# Tuning a minibinder against the epoxide hydrolase EphG

The target is EphG, an epoxide hydrolase from Mycobacterium. The site combines a strand, an arginine-rich helix and a neighbouring hydrophobic patch.

Target sequence: MAELTETSPETPETTEAIRAVEAFLNALQNEDFDTVDAALGDDLVYENVGFSRIRGGRRTATLLRRMQGRVGFEVKIHRIGADGAAVLTERTDALIIGPLRVQFWVCGVFEVDDGRITLWRDYFDVYDMFKGLLRGLVALVVPSLKATL

The starting binder is a 69-residue minibinder: LVEFLRRTLGPEAVARLLRFLRRRVRRIMRKMGIDPDDIEHTPDGIIVWFIHLSRVNAVDDARQGRPPQ

The two are predicted to dock like this:
């Protein structure tokens, strides 16, 4: 059984990589798309494993900007650590579409090169996503069931 | 998800469903100013994107006073 390596050696490079990912996720939540544009490398691969892939930081930023005002994003980072240039996150994300709030667990791998993100790969479980969707739908008629971070 | 649907509804019915959902997803993306060819989708991805984008489209239609489809 592999034991989790919960800490990576602290270096200026790993610290900067962690900060870059945190700043990026905060910028998404705050809809600061100038910061989002600056954070994404031209060679970015954005992947929702099992569902979709987008290649290109500009394409991805364009998508995210088009979602502005349509899909809200909130995130709570439970754990974050680096292994070299890779930054690993355990999060709870919420997507907000009008009155609908869909909240689910995410594990994500980022790669950071020269201060810019070149990989954004999110893993989430379909069953968990379905439960989050169902809870969001029920909360439309029973507001006390609305998920919170 | 798609594999479960194939076993339940049969492969031909699922193929027709996925073609319909893909067409709807692409239409909504173009309406939003997104080139649908920028996004590579798996079959499961088409379903998830359809669910979310249909909600976005319904909210957009409501804000403009149009009836939902």
């Amino acid at each position: 059984m592999a034991e989790l390596t919960e800490t990576s050696p602290e270096t200026p490079e790993t610290t900067e990589a962690i900060r870059a990912v945190e700043a990026f996720l905060n910028a998404l939540q705050n809809e600061d798309f100038d910061t989002v544009d600056a954070a994404l490398g031209d060679d970015l691969v954005y992947e929702n494993v099992g569902f979709s892939r987008i290649r290109g930081g500009r394409r991805t930023a364009t998508l995210l900007r088009r979602m502005q005002g349509r899909v809200g994003f909130e995130v709570k980072i439970h754990r974050i650590g680096a292994d070299g240039a890779a930054v690993l996150t355990e999060r709870t994300d919420a997507l907000i579409i009008g009155p609908l709030r869909v909240q689910f667990w995410v594990c994500g791998v980022f790669e950071v090169d020269d201060g810019r993100i070149t990989l954004w790969r999110d893993y989430f479980d379909v069953y968990d996503m379905f439960k989050g969707l169902l809870r969001g739908l029920v909360a439309l008629v029973v507001p006390s069931l609305k998920a919170t971070l | 998800l798609v594999e479960f649907l194939r076993r339940t509804l049969g492969p031909e019915a699922v193929a027709r469903l996925l073609r319909f959902l893909r067409r709807r997803v692409r239409r909504i993306m173009r309406k939003m100013g997104i080139d649908p060819d920028d996004i590579e989708h798996t079959p499961d991805g088409i379903i998830v994107w359809f669910i979310h984008l249909s909600r976005v489209n319904a909210v957009d239609d409501a804000r403009q006073g149009r009836p939902p489809q």

Every structure and outcome here is a computed prediction, and nothing has been measured in an assay.

The binder's loop from Asp38 to Thr42 runs along the target's strand, Phe51 to Arg55, while its third helix lies over the target's Arg70, Ile97 and Leu100. Each mutant is built on the best design so far, the incumbent, which gives way only when a mutant improves on it.

## The loop and the third helix

The I39Y+G45L mutant is set against the starting design, and its predicted binding is far inferior. Originally, the binder's Ile39 rests on the target's Ile54, and the binder's Gly45 grazes the target's Gly50 and Phe51. The mutant has no reliable docked position. Both swaps add bulk, so either might crowd the strand.

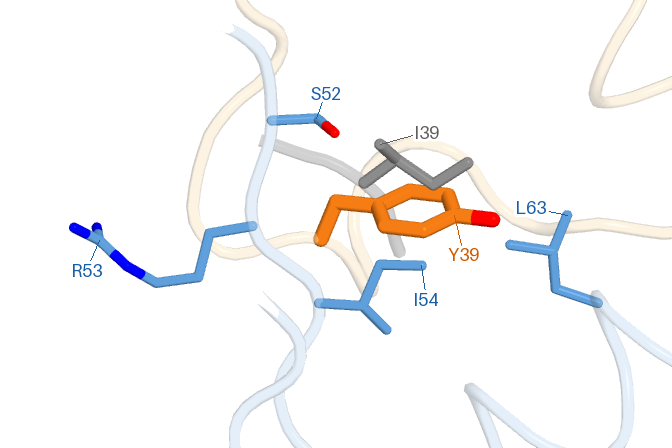
I39Y, laid onto the earlier design's pose, near the target's Ser52, Arg53, Ile54 and Leu63, with the old side chain gray, the new one orange and target residues blue. Dashes in these pictures mark polar contacts in a single prediction; a bond that most other predictions lack is treated as absent in the text.

If R55L is introduced, binding is expected to improve. The binder's Arg55 lies against the target's Ile97 and Leu100, and leucine keeps those contacts, while the binder's His52 now meets the target's Val71. Leucine probably suits these greasy neighbours because it covers them without bringing a charge. This mutant becomes the incumbent.

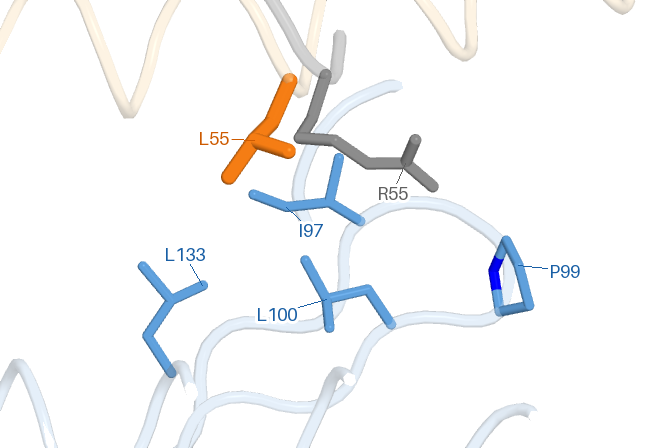
R55L beside the target's Ile97, Pro99, Leu100 and Leu133.

Applied to this incumbent, I39V+G45L is predicted to be highly detrimental. The binder's Ile39 has been touching the target's Ile54 and Leu63, but again no dependable pose emerges. Shrinking position 39 fares as badly as enlarging it, which casts suspicion on the shared G45L, though neither swap is tested alone.

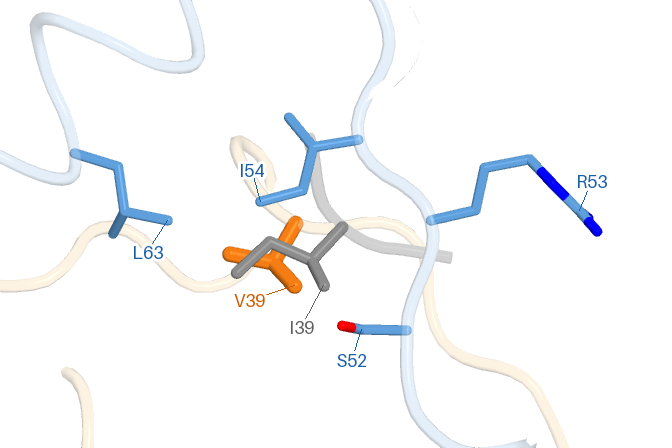
I39V near the target's Ser52, Arg53, Ile54 and Leu63.

## The helical bundle and the hydrophobic patch

The L53M+V56N mutant loses predicted affinity. Methionine at binder position 53 keeps leucine's contact with the target's Met67. However, the binder's Val56 sat snugly against the target's Arg70 and Ile97, and asparagine only skims that area. A polar amide on a hydrophobic patch is the likelier cause, although the pairing leaves this unproven.

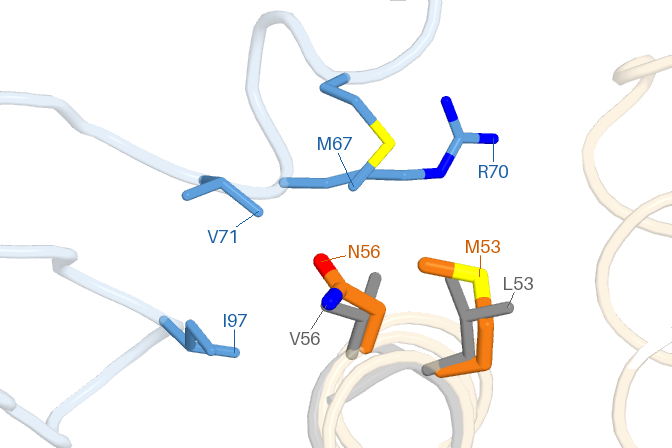
L53M+V56N with the target's Met67, Arg70, Val71 and Ile97.

Set against the incumbent, R6E is indistinguishable in predicted binding. Position 6, in the binder's first helix, has no lasting contact with the target with either charge. A backbone hydrogen bond from the binder's Gly33 to the target's Arg66, present at the start, reappears without evident benefit.

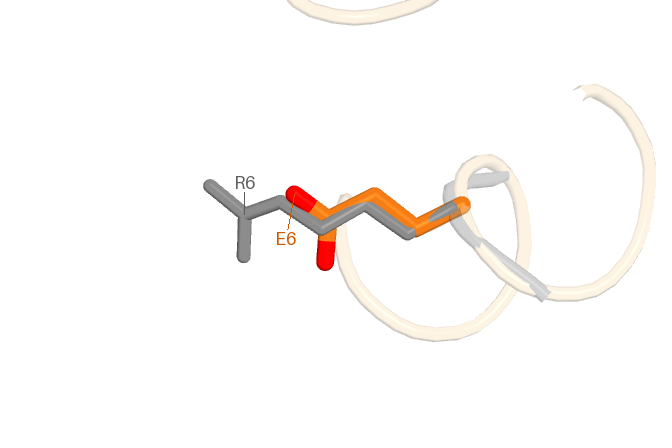
R6E, with no target residue close enough to be drawn.

With H52F introduced, modelled binding improves. The binder's His52 leans on the target's Val71, whereas phenylalanine reaches Met67, Val71 and Ile97. A slightly larger, wholly nonpolar ring seems to fill this hydrophobic spot more completely. The mutant, carrying R55L+H52F, takes over as incumbent.

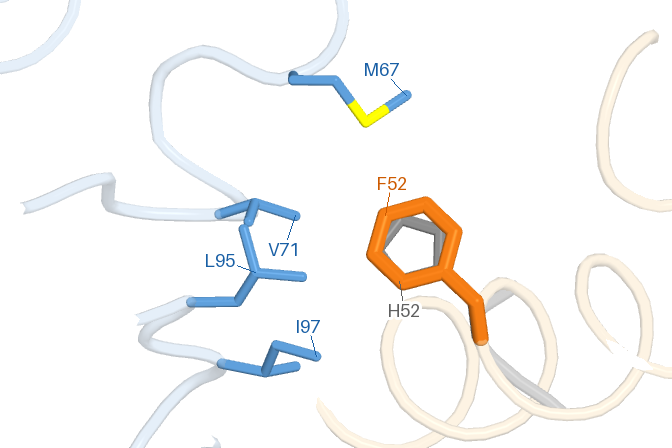
H52F among the target's Met67, Val71, Leu95 and Ile97.

V59L is predicted to be neutral for binding. Valine and leucine at this binder position both touch the target's Ile97 and Gly98, so the extra carbon finds no new partner.

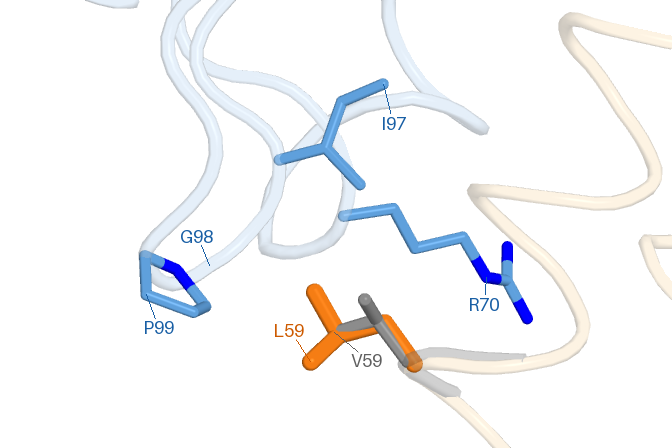
V59L near the target's Arg70, Ile97, Gly98 and Pro99.

## The rim of the interface

The H41F+I51Q mutant keeps the incumbent's predicted affinity. In the binder's loop, phenylalanine brushes the target's Phe51 and Ser52 as lightly as histidine did. In its helix, glutamine gives up Ile51's faint touch on the target's Leu133. The binder's Ile39 also slips off the target's Leu63, at no apparent net cost.

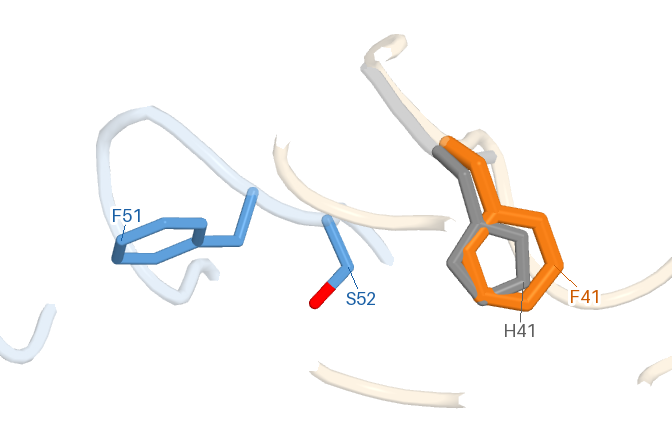
H41F beside the target's Phe51 and Ser52.

I51T+V59I likewise matches the incumbent in computed binding. The binder's Thr51 makes no stable contact, its Ile59 keeps the target's Ile97 while trading Gly98 for Leu100, and its Leu55 picks up the target's Leu133. These small rearrangements at the patch's edge bring no net gain.

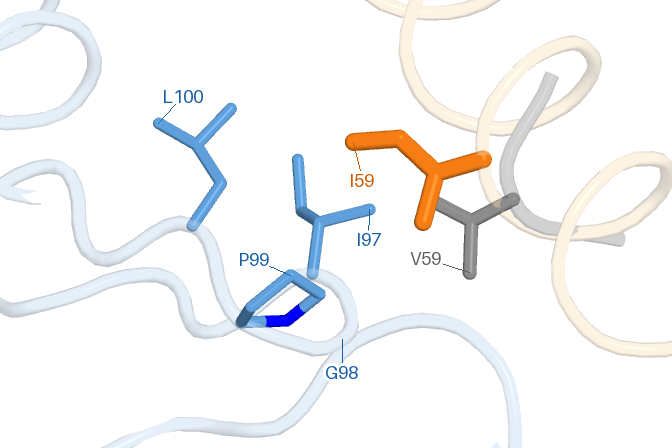
V59I with the target's Ile97, Gly98, Pro99 and Leu100.

If Q64R is introduced, predicted binding stays about the same. Neither side chain engages the target from this late position in the binder's third helix.

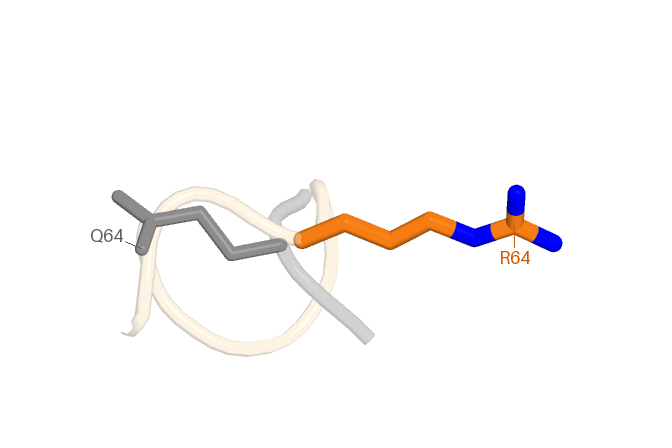
Q64R, with no target residue near enough to show.

D60Q is also predicted to be neutral. The binder's Asp60 forms a salt bridge with the target's Arg70, and glutamine simply lies against that arginine. Salt bridges open to water often contribute little, which may be the case here.

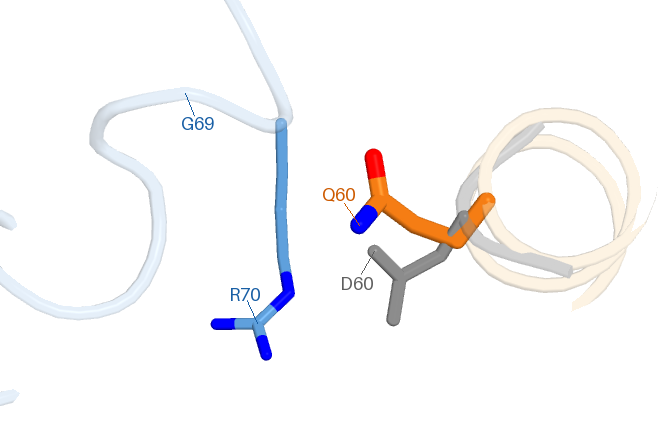
D60Q next to the target's Gly69 and Arg70.

The H41I+R63H mutant holds its predicted affinity level with the incumbent's. The binder's Ile41 only grazes the target's Phe51 and Ser52, and its His63 drops the hydrogen bond that arginine made to the backbone of the target's Gly69. The binder's Ile39 again leaves the target's Leu63. Neither lost contact appears essential.

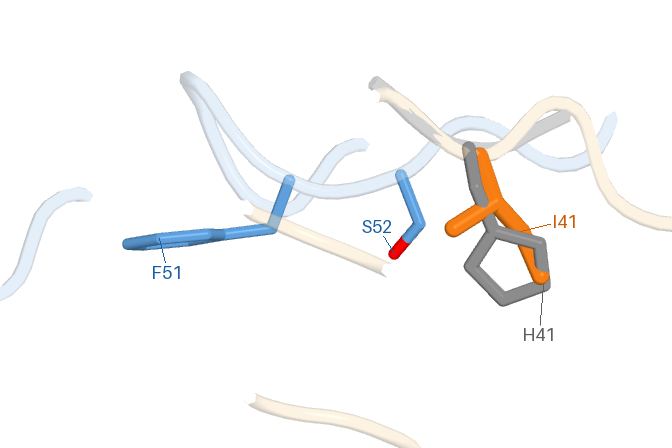
H41I beside the target's Phe51 and Ser52.

## Along the target's strand and up to Ile97

D38F+I39F, compared with the incumbent, shows far inferior predicted binding. The binder's Asp38 had a salt bridge to the target's Arg59, and its Ile39 nestled against the target's Ile54 and Leu63. With two aromatic rings there, the binder finds no convincing placement. Lost charge, added bulk or both could be responsible.

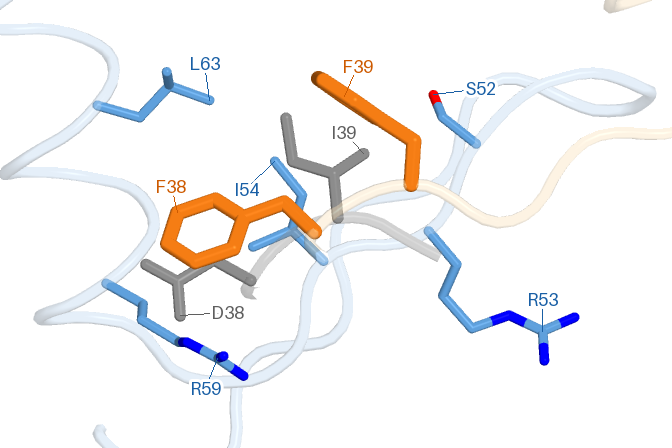
D38F+I39F near the target's Ser52, Arg53, Ile54, Arg59 and Leu63.

If E40D is introduced, binding is expected to change little. The binder's Glu40 lies along the target's Arg53, forms salt bridges with the target's Arg53 and Arg55, and hydrogen bonds to Arg53 backbone to backbone. The shorter aspartate keeps only the backbone bond, suggesting that the side-chain contacts are dispensable.

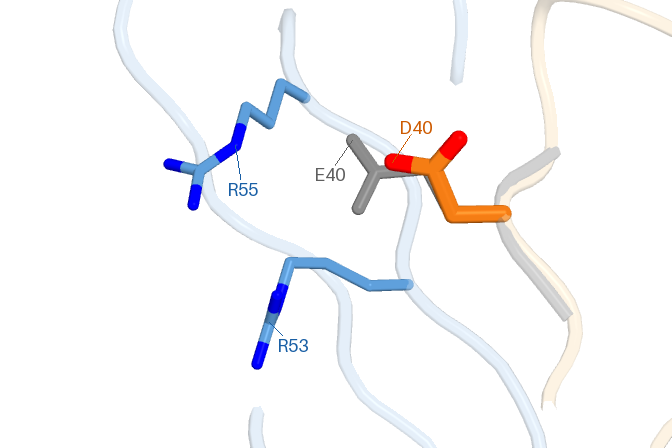
E40D with the target's Arg53 and Arg55.

Applied alone, D38N is predicted to be severely detrimental. Asparagine still touches the target's Arg59 but cannot form the salt bridge. The binder also loosens elsewhere: its Ile34 leaves the target's Arg66, its Glu40 no longer lies along the target's Arg53, and its Thr42 loses a hydrogen bond to the backbone of the target's Phe51. Since asparagine is about the size of aspartate, the negative charge appears to anchor the loop, which also fits the D38F+I39F result.

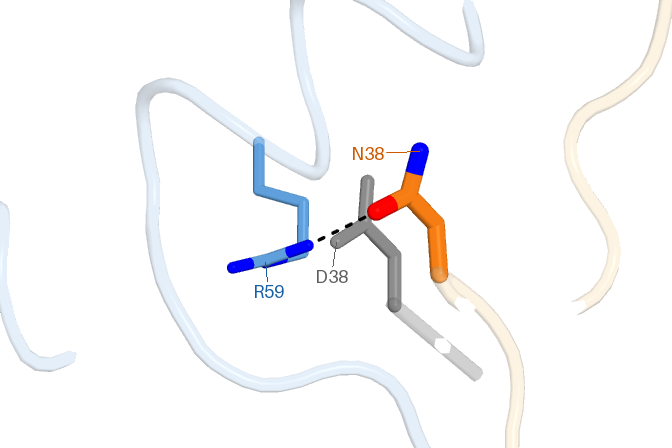
D38N facing the target's Arg59.

The E40P mutant loses a great deal of predicted affinity. Proline has no backbone amide hydrogen to donate and restricts the chain's shape. The backbone bond to the target's Arg53 disappears with the salt bridges, and the binder's Thr42 loses a hydrogen bond to the backbone of the target's Phe51. Because E40D shed the salt bridges harmlessly, disrupted backbone pairing is the probable cause.

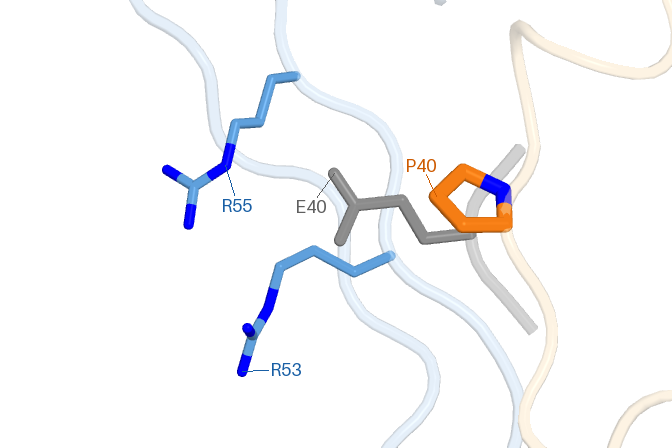
E40P with the target's Arg53 and Arg55.

I51V+V59Q proves indistinguishable from the incumbent in modelled binding. The binder's Val51 still just reaches the target's Leu133, and its Gln59 keeps valine's contacts with the target's Ile97 and Gly98. Position 59 tolerates even a polar side chain, perhaps because it remains partly exposed.

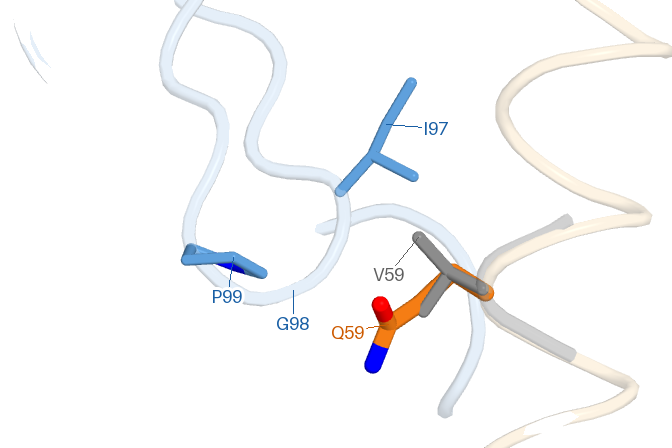
V59Q near the target's Ile97, Gly98 and Pro99.

## Around the target's Met67 and Ser52

If M32F+H41L is introduced, predicted binding improves. In the binder's second helix, Met32 touched the target's Met67 and Arg70. Phenylalanine keeps only Arg70, while the binder's Val56 gains Met67. In the loop, Leu41 settles on the target's Ser52, which histidine, phenylalanine and isoleucine only brushed. A ring against the arginine or a closer fit to the strand could each help, and the credit cannot be divided. This mutant becomes the incumbent.

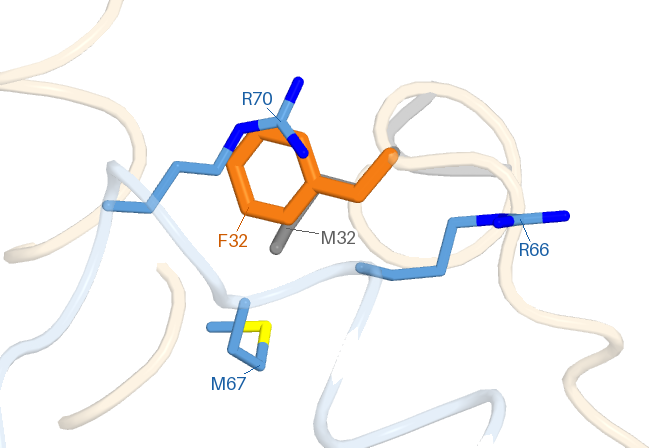
M32F by the target's Arg66, Met67 and Arg70.

L53K is predicted to be strongly detrimental. The binder's Leu53 now makes only slight contact with the target's Met67, and lysine makes nothing lasting, which hardly explains so large a drop. Further away, the binder's Trp49 loses its hydrogen bond and packing with the target's Ser52, and its Ile34 leaves the target's Arg66. Leucine may support the binder's own fold, or a positive charge may be unwelcome near the target's arginines. Its role also leaves open whether L53M contributed to the earlier loss.

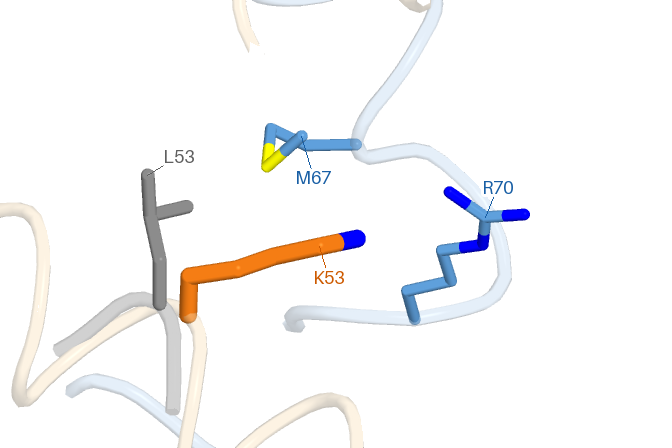
L53K near the target's Met67 and Arg70.

## What EphG wants from a binder

The best design carries M32F+H41L+H52F+R55L. It is predicted to bind far better than the starting design, and its interface is modelled with confidence.

Final sequence: LVEFLRRTLGPEAVARLLRFLRRRVRRIMRKFGIDPDDIELTPDGIIVWFIFLSLVNAVDDARQGRPPQ

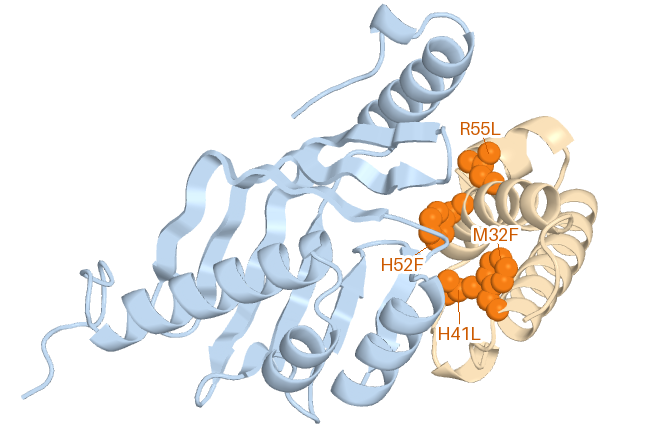
The final complex, with the target pale blue, the binder pale orange and the side chains that differ from the start as orange spheres.

The predictions favor a binder loop that pairs with the target's strand through the backbone at positions 40 and 42, with aspartate at 38 facing the target's Arg59. Over the target's Met67, Val71, Ile97 and Leu100, they favor nonpolar binder side chains: phenylalanine at 52, leucine at 55 and probably valine at 56. The binder's Phe32 and Leu41 are favored as a pair.

Binder positions 6, 51, 59, 60, 63 and 64 tolerate the swaps tried, and the salt bridges from positions 40 and 60 appear optional. The predictions argue against removing the charge at 38, or placing proline at 40 or lysine at 53. On less direct evidence, they also favor keeping the binder's Ile39 and Gly45 and avoiding a polar side chain at 56.